# Fitting a nanobody to an archaeal B-block binding domain

This site asks a binder to satisfy polar and nonpolar groups at close quarters. Its helices mix aliphatic side chains with lysines, glutamates and asparagines, and its loops expose backbone that also needs hydrogen-bonding partners. The target is the B-block binding subunit of TFIIIC domain-containing protein from Sulfolobaceae, possibly a single domain of it. All structures and effects on binding described here are computed, not measured.

Target sequence: MDETIEEFLSTPLKLLLIIAKYGDNGIAQYDLIYNTRMSSGTVLKHTKLLADKGLIQIIETKTEVGSKKKIFKITEKGKRVVEEINKLLNDINVVEVT

Starting nanobody (VHH, 124 residues): QVQLVESGGGLVQAGDSLRLACAASGITFSVYNMGWFRQAPGKEREYIARISAKGRNTYYADSVKGRYTISRDNAKNTAYLQMNSLKPEDTANYYCAAEPSFVDSDGPASYVYWGQGTQVTVSS

Here is the predicted structure of the unmutated complex.
């Protein structure tokens, strides 16, 4: 994601766009923390907010060794919100500027 | 409702050309990158071409580079795939797909809308 785009987005909206990149398969919590370089506390806080607003779904499952694993997946409402954000980013000329 | 509808497929001879079209509705087409994928029976789906939302950047898989050209007409909400010098190996179901324009050069996971596909069959 372009550094200029990141300057225009709050942390929860940035996470929403990152989660949206993984479509219907979603992204595991560990991978989201690793890819963003955010603290686990920051990721937990903002993914909970996004889920409370219906923009993502948190899917809890277990690994083969019984540990809990969370997967974040964009919802249909989330996809519509992402399109509106994408329109905004286009209107302020921070996408595909060259 | 979001719809991506492919057209232009058919049966052709090796060496022929075909032009596929992907008509989009239910989205703001100009803020999506568009991609083309294909899948032959018994094989994994292949990501073959991409064009950015404004049309400034393109990607082609090595298997089609030099023979296929992706384009778009944002006034018509339509993406195109011009396929030249077709080979029997190009026989597949061809899908268009859309991803948000803020995605830069990622793989197929970011494509959030998909068409139903159009069949291209190239006989020897």
């Amino acid at each position: 994601m372009d550094e200029t785009i990141e300057e225009f987005l709050s942390t929860p909206l940035k996470l929403l766009l990152i989660i949206a990149k993984y479509g219907d398969n979603g992204i595991a919590q560990y991978d989201l923390i690793y890819n963003t370089r955010m603290s686990s506390g920051t990721v937990l806080k903002h993914t909970k907010l996004l889920a409370d607003k219906g923009l993502i779904q948190i899917i809890e499952t277990k690994t083969e060794v019984g540990s809990k694993k969370k997967i974040f997946k964009i919802t249909e409402k989330g996809k519509r919100v992402v399109e509106e954000i994408n329109k905004l980013l286009n209107d302020i000329n921070v996408v595909e500027v060259t | 409702q979001v719809q991506l509808v492919e057209s232009g497929g058919g049966l052709v001879q090796a060496g022929d050309s075909l032009r596929l079209a992907c008509a989009a509705s239910g989205i703001t087409f100009s803020v999506y990158n568009m991609g083309w994928f294909r899948q032959a029976p018994g094989k994994e789906r292949e990501y073959i071409a991409r064009i950015s939302a404004k049309g400034r950047n393109t990607y082609y898989a090595d298997s089609v580079k030099g023979r296929y050209t992706i384009s778009r007409d944002n006034a018509k909400n339509t993406a195109y795939l011009q396929m030249n010098s077709l080979k029997p190996e190009d026989t597949a179901n061809y899908y268009c797909a859309a991803e948000p324009s803020f995605v830069d050069s990622d793989g197929p996971a970011s494509y959030v809308y998909w068409g139903q596909g159009t069949q291209v069959t190239v006989s020897s």

Numbering runs sequentially along each chain and follows no antibody scheme. Every replacement is in the binder, and each mutant is built on and compared with the incumbent, the best design so far.

In the starting model, CDR1 lies along the target helix bearing Glu83, Asn86, Lys87 and Asn90. CDR2 gathers around the target's Glu96, while CDR3 reaches both that helix and the one bearing Leu17 and Lys21.

## Phe102→Tyr

When Phe102→Tyr is introduced into CDR3 of the starting design, predicted binding declines. The phenylalanine ring rests against the target's Leu17, Lys21, Val82 and Asn86. The mutant cannot be placed with confidence, so a poor fit for the added hydroxyl is only an inference. Phe102 stays.

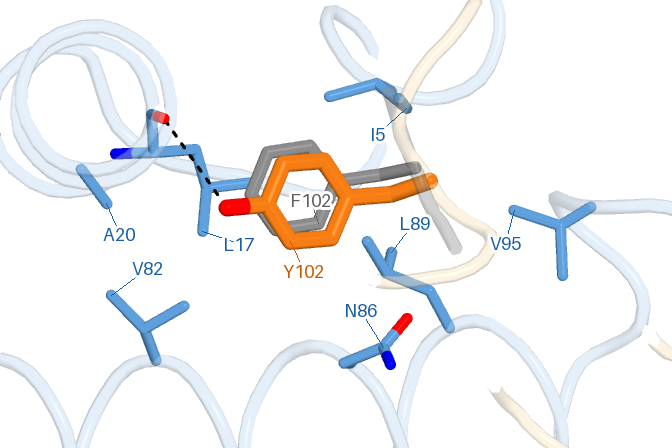
Phe102→Tyr, with the old side chain in gray, the new one in orange, and target residues including Leu17, Val82 and Asn86 in blue. Only one of the repeated predictions is pictured each time, with dashes for its possible hydrogen bonds; the text counts only contacts that most of the models share.

## Asn57→Arg

Taken alone, the Asn57→Arg mutant is predicted to bind about as tightly as the incumbent. Both side chains at this CDR2 position only graze the target's Glu96. Arginine could in principle pair with that carboxylate, but no salt bridge appears, and Asn57 is kept.

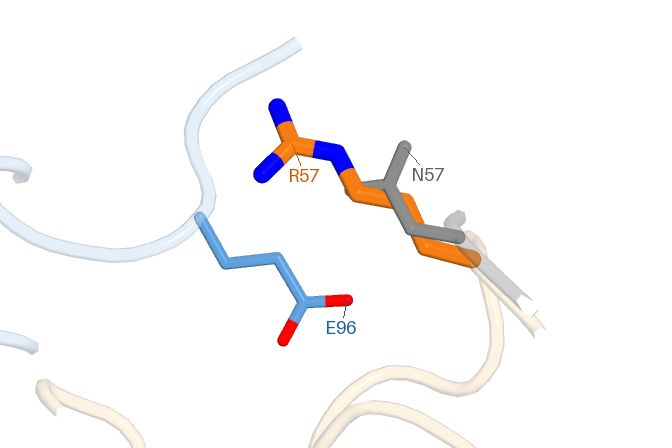
Asn57→Arg beside the target's Glu96.

## Ser52→Met

In the modelled complex, the Ser52→Met mutant binds less favorably than the incumbent. Ser52 in CDR2 hydrogen-bonds to the target's Glu96, whereas methionine finds no lasting partner. The backbones of binder Ala53 and Lys54 also lose their bonds to Glu96, suggesting that the longer, nonpolar side chain disturbs the surrounding loop. Ser52 stays.

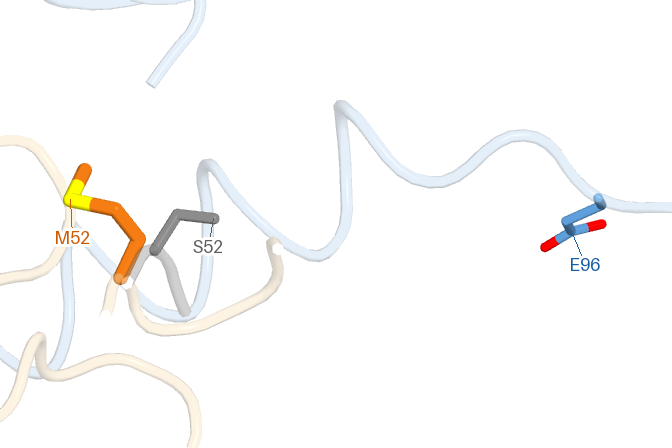
Ser52→Met with the target's Glu96.

## Lys54→Asn

With Lys54→Asn in CDR2, predicted binding falls sharply. Lys54 hydrogen-bonds to the backbone of the target's Val95, lies against Glu96 and bonds to it through its own backbone. Asparagine may be too short to do the same work, though the mutant yields no reliable model in which to check. Lys54 is retained.

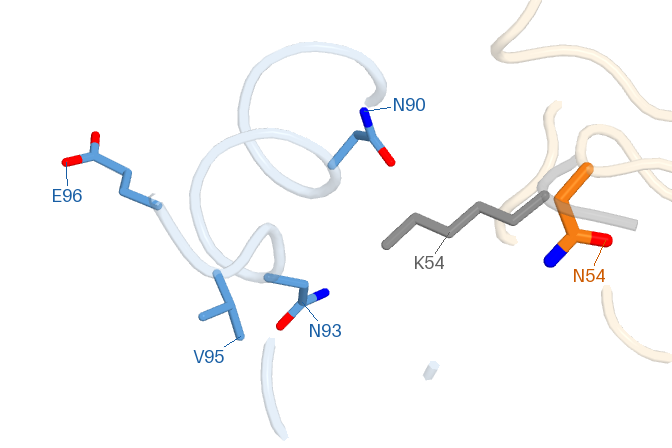
Lys54→Asn near the target's Asn90, Asn93, Val95 and Glu96.

## Val103→Leu

On its own, the Val103→Leu mutant is expected to bind more tightly than the incumbent. Valine at this CDR3 position hardly reaches the target's Lys21, while leucine settles against Leu17, Ala20, Lys21 and Val82. Its extra carbon plausibly provides the reach to cover nonpolar surface between the helices.

The binder also shifts: its Phe102 meets the target's Ile5, and its Thr28 lets go of Glu83 and Lys87. This mutant becomes the incumbent.

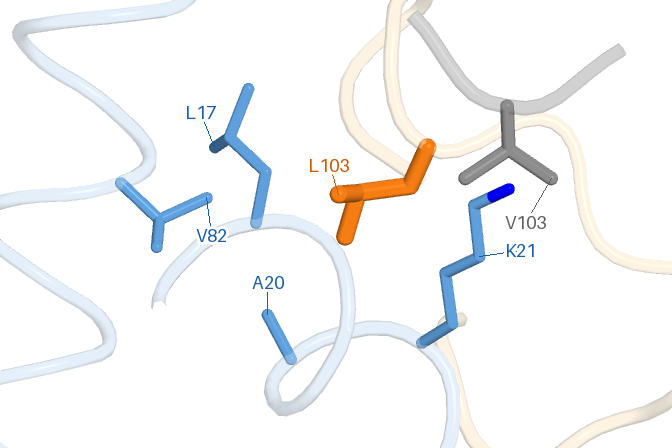
Val103→Leu among the target's Leu17, Ala20, Lys21 and Val82.

## Ser101→Tyr

Modelled with the target, the Ser101→Tyr mutant binds far less favorably than the incumbent. Ser101 in CDR3 hydrogen-bonds to the target's Asn86 and Asn90. Tyrosine holds its hydroxyl much farther out on a bulky ring and probably cannot reproduce that geometry, but no trustworthy arrangement emerges for the mutant. The replacement is dropped.

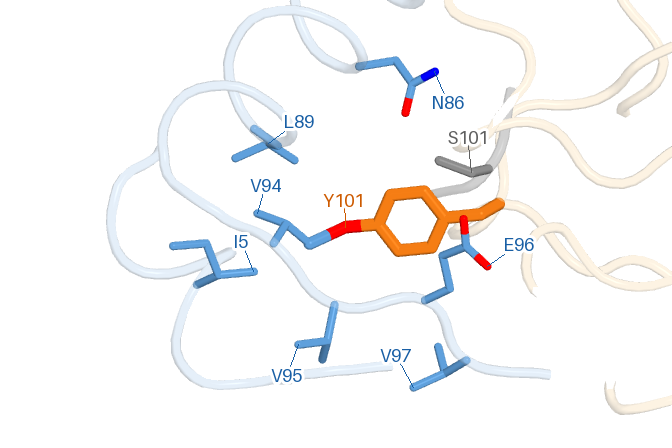
Ser101→Tyr with target residues including Asn86, Leu89, Val95 and Val97.

## Pro100→Phe and Ala109→Gly

When Pro100→Phe and Ala109→Gly enter CDR3 together, predicted binding improves. Pro100 lies against the target's Asn86, whereas phenylalanine spreads over Ala20, Lys79, Val82 and Glu83, where even the charged residues offer hydrocarbon stems to a ring. Ala109 rests on the target's Tyr22, while glycine only brushes Lys21, Tyr22 and Gly23.

The binder shifts again, restoring its Thr28 to the target's Glu83 and Lys87 but costing its Ser101 the bond to Asn90. This comparison cannot divide the credit between the replacements, and both pass into the new incumbent alongside Leu103.

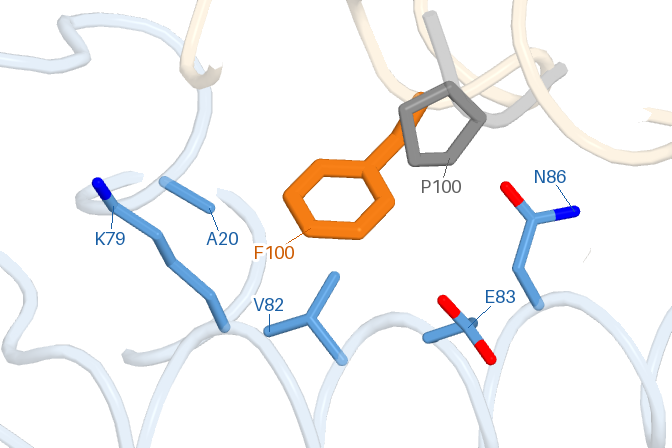
Pro100→Phe with the target's Ala20, Lys79, Val82, Glu83 and Asn86.

## Ser110→Leu

By itself, the Ser110→Leu mutant is predicted to bind less tightly than the incumbent. Serine at this CDR3 position touches the target's Lys21, and leucine keeps that contact while adding Tyr22. The contacts do not explain the decline. Ser110 stays.

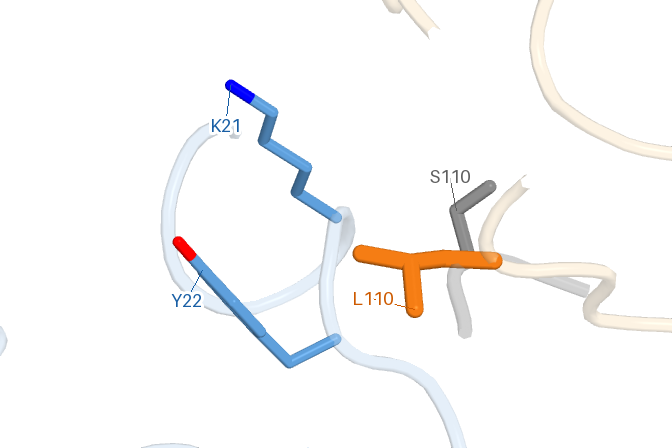
Ser110→Leu beside the target's Lys21 and Tyr22.

## Ser101→His

In the computed complex, the Ser101→His mutant binds more favorably than the incumbent. Serine by now bonds only to the target's Asn86. Histidine bonds to Asn86 and Asn90 and leans on Val97, so its compact ring, able to donate and accept hydrogen bonds, seems well matched to these amides.

Nearby, binder Phe102 gives up a backbone bond to the target's Asn86 but gains Ile85 and Leu89, and binder Leu103 picks up Leu17. Some of the benefit may therefore come from better seating of the neighbors. His101 is carried forward.

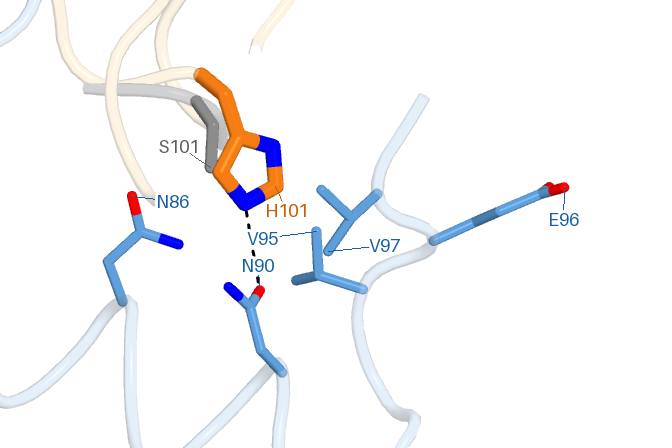
Ser101→His with target residues including Asn86, Asn90 and Val97.

## Phe102→Tyr next to His101

When Phe102→Tyr is introduced into this incumbent, predicted binding drops steeply. Phenylalanine now occupies a largely aliphatic pocket formed by the target's Leu17, Val82, Ile85, Asn86, Leu89 and Val95. Tyrosine gains Ile5 but loses Val82, Ile85 and Leu89, and binder His101 loses its bond to Asn86. The likely reason, consistent with the earlier tyrosine mutant, is that the pocket offers a hydroxyl neither room nor a good partner. Phe102 stays.

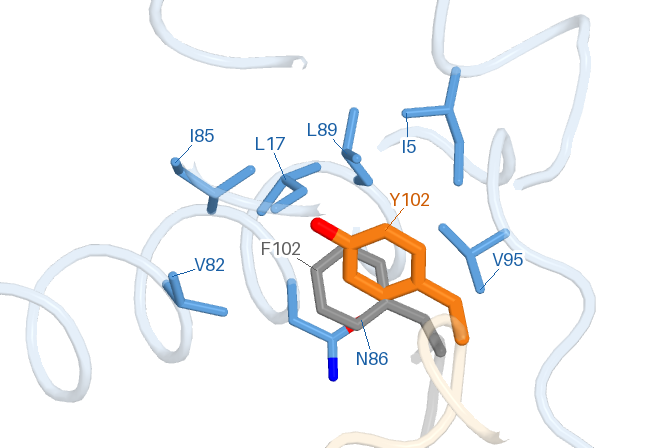
Phe102→Tyr among target residues including Leu17, Val82, Ile85 and Leu89.

## Ala53→Pro

Taken alone, the Ala53→Pro mutant is expected to bind much less tightly than the incumbent. Ala53 in CDR2 merely skims the target's Val97 and Thr98, and proline makes no stable contact. Losses also appear in CDR3, where His101 parts from the target's Asn86 and Val97, and Phe102 from Ile85. Proline restricts the backbone and removes its amide hydrogen, which may distort CDR2 enough to unsettle the adjacent loop. Ala53 is kept.

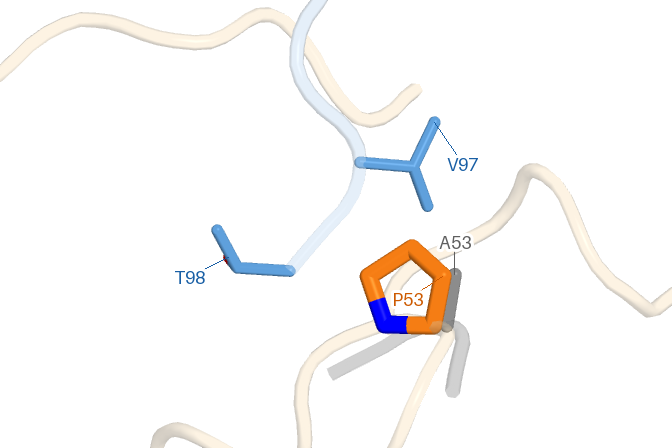
Ala53→Pro near the target's Val97 and Thr98.

## Gly109→Ala

In the modelled complex, the Gly109→Ala mutant, which restores the starting residue, binds less favorably than the incumbent. Alanine turns glycine's glancing contacts into a backbone-to-backbone hydrogen bond with the target's Gly23. Meanwhile, binder His101 gains the target's Thr98 and loses its bond to Asn86. Glycine thus appears to contribute in its own right, perhaps by letting CDR3 adopt a more suitable shape, and it stays.

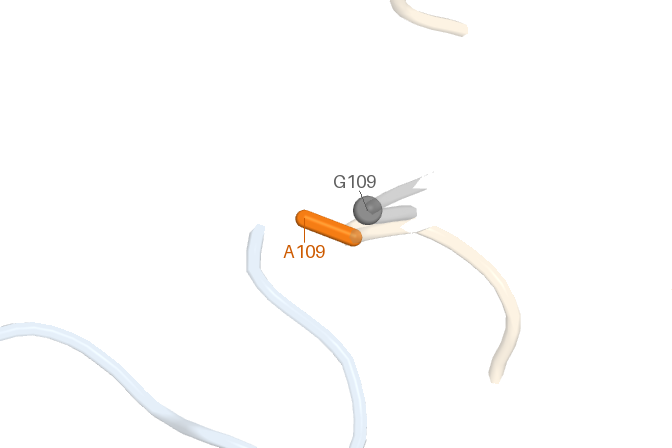
Gly109→Ala, with no target residue close enough to be drawn.

## His101→Gly

With His101→Gly in the incumbent, computed binding weakens. Histidine's side-chain bonds to the target's Asn86 and Asn90 and its contact with Val97 give way to a backbone bond to Asn86. Binder Phe102 loses Ile85 and Leu89, and binder Leu103 loses Leu17. These are the target contacts that arrive with histidine, which supports the idea that it helps seat its neighbors. His101 is retained.

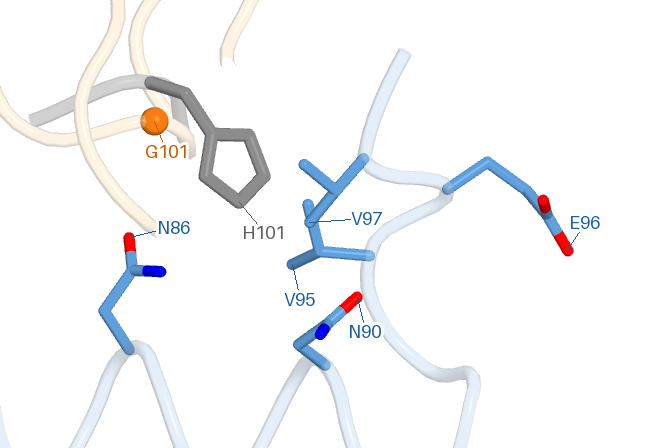
His101→Gly with target residues including Asn86, Asn90 and Val97.

## His101→Tyr

On its own, the His101→Tyr mutant is predicted to bind far less tightly than the incumbent. Tyrosine lies against the target's Asn86, Val95 and Val97 but lacks histidine's hydrogen bonds to Asn86 and Asn90. Binder Phe102 again loses Ile85 and Leu89. As with Ser101→Tyr, a large ring seems a poor substitute for well-placed polar atoms, and the incumbent stands.

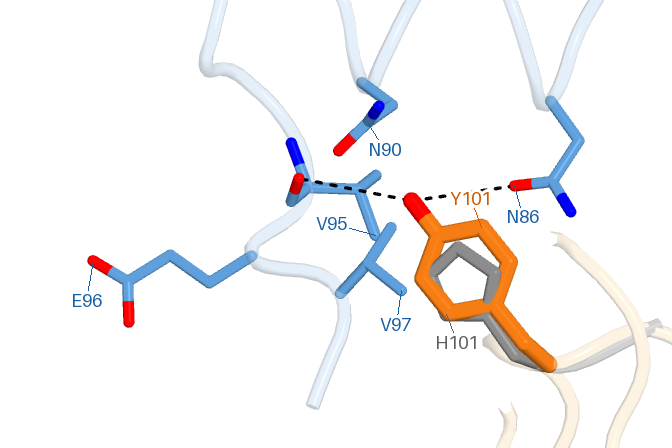
His101→Tyr with target residues including Asn86, Asn90, Val95 and Val97.

## His101→Gly and Leu103→Val

Modelled with the target, the mutant combining His101→Gly and Leu103→Val binds less favorably than the incumbent. Glycine forfeits the bonds to the target's Asn86 and Asn90, and valine keeps Lys21 while falling short of Leu17 and Ala20. This agrees with the earlier preference for leucine, but His101→Gly is unfavorable alone, so valine's share is unclear. Neither replacement is kept.

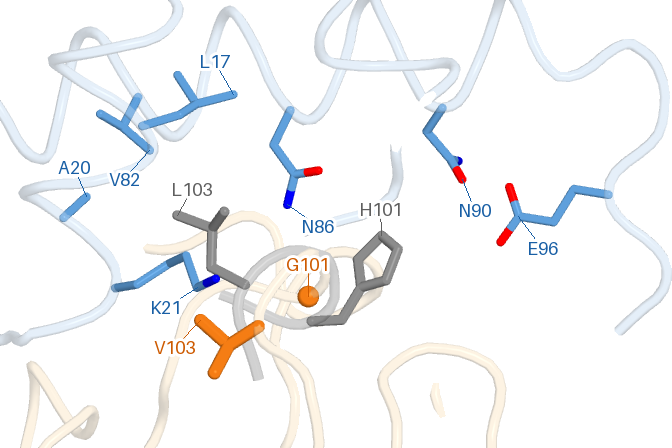
His101→Gly and Leu103→Val with target residues including Leu17, Ala20, Lys21, Asn86 and Asn90.

## Tyr113→Ile

When Tyr113→Ile is introduced at the end of CDR3, predicted binding declines severely. Tyrosine lies against the target's Lys79, and an aromatic face generally suits lysine's long chain and positive charge. Isoleucine may lose that pairing or support the loop less well, but the mutant's placement is too uncertain to tell. Tyr113 stays.

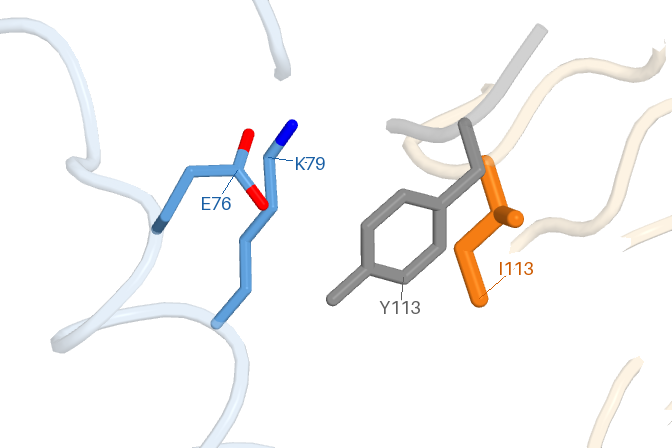
Tyr113→Ile near the target's Glu76 and Lys79.

## His101→Ile and Phe102→Trp

Taken together, His101→Ile and Phe102→Trp give a mutant expected to bind much less tightly than the incumbent. Isoleucine's side chain cannot hydrogen-bond to the target's Asn86 and Asn90, and tryptophan may be too large for the pocket that phenylalanine fills. With no dependable model and neither replacement tried alone, the loss cannot be assigned to either. Both are dropped.

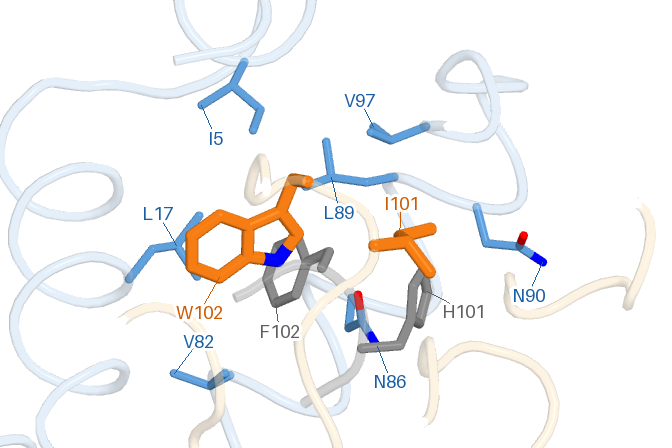
His101→Ile and Phe102→Trp with target residues including Leu17, Val82, Asn86, Leu89 and Asn90.

## Tyr32→Ile

In the computed complex, the Tyr32→Ile mutant binds far less favorably than the incumbent. Tyr32 in CDR1 rests against the target's Glu83 and hydrogen-bonds to it. Isoleucine, shorter and without a hydroxyl, holds no steady contact. Binder Thr28 also loses its bond to the target's Lys87, and binder Arg56 releases Thr98, suggesting that the tyrosine helps position the wider interface. Tyr32 stays.

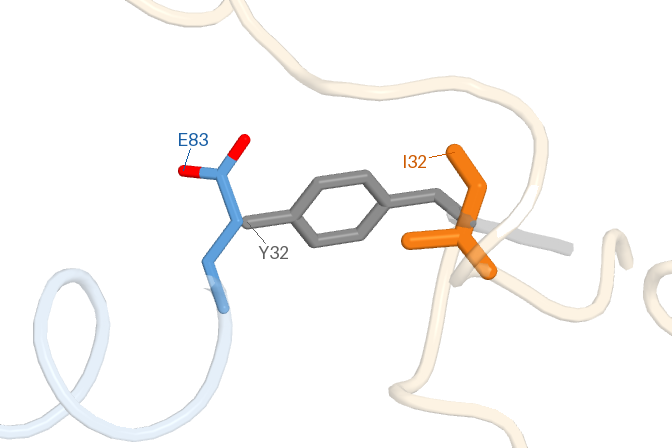
Tyr32→Ile beside the target's Glu83.

## The design with Pro100→Phe, Ser101→His, Val103→Leu and Ala109→Gly

The best design overall carries these four CDR3 replacements. Its predicted binding is far better than that of the starting nanobody, and its interface is modelled with confidence.

Final sequence: QVQLVESGGGLVQAGDSLRLACAASGITFSVYNMGWFRQAPGKEREYIARISAKGRNTYYADSVKGRYTISRDNAKNTAYLQMNSLKPEDTANYYCAAEFHFLDSDGPGSYVYWGQGTQVTVSS

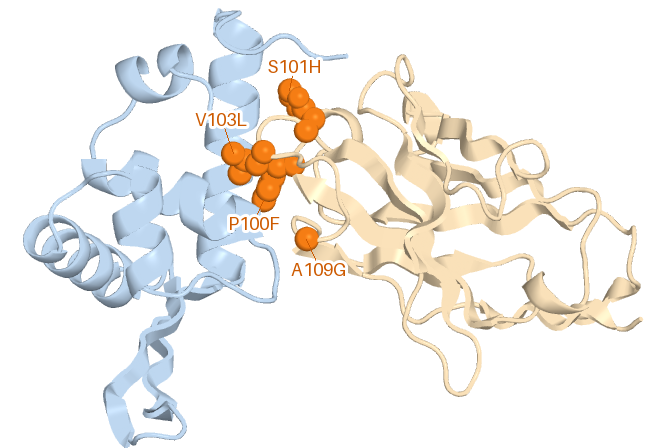
The whole final complex, with the target in pale blue, the binder in pale orange and the side chains that differ from the start as orange spheres.

## What this target wants from a binder

The predictions favor a closely fitted hydrophobic stretch of CDR3 with a polar residue inside it. Binder Phe102 fills the pocket around the target's Leu17, Val82, Ile85 and Leu89, and binder Leu103 has the length to reach Leu17 and Ala20. At position 101, histidine is the best residue tried, bonding to the target's Asn86 and Asn90. Binder Phe100 covers the target's Lys79, Val82 and Glu83, although its separate contribution is untested, and glycine is preferred to alanine at 109.

Around this core, the models favor binder tyrosines at 32, facing the target's Glu83, and at 113, facing Lys79. They also favor keeping Ser52, Ala53 and Lys54 in CDR2. That loop's partners move from around the target's Glu96 in the starting model to Val97 and Thr98 in the final one, so its exact pairings deserve less trust.

The predictions argue against tyrosine at 101 or 102, glycine at 101, proline at 53, and isoleucine in place of either flanking tyrosine. They also warn against adding contact for its own sake: leucine at 110 and alanine at 109 each make a new contact with the target, yet each lowers predicted binding.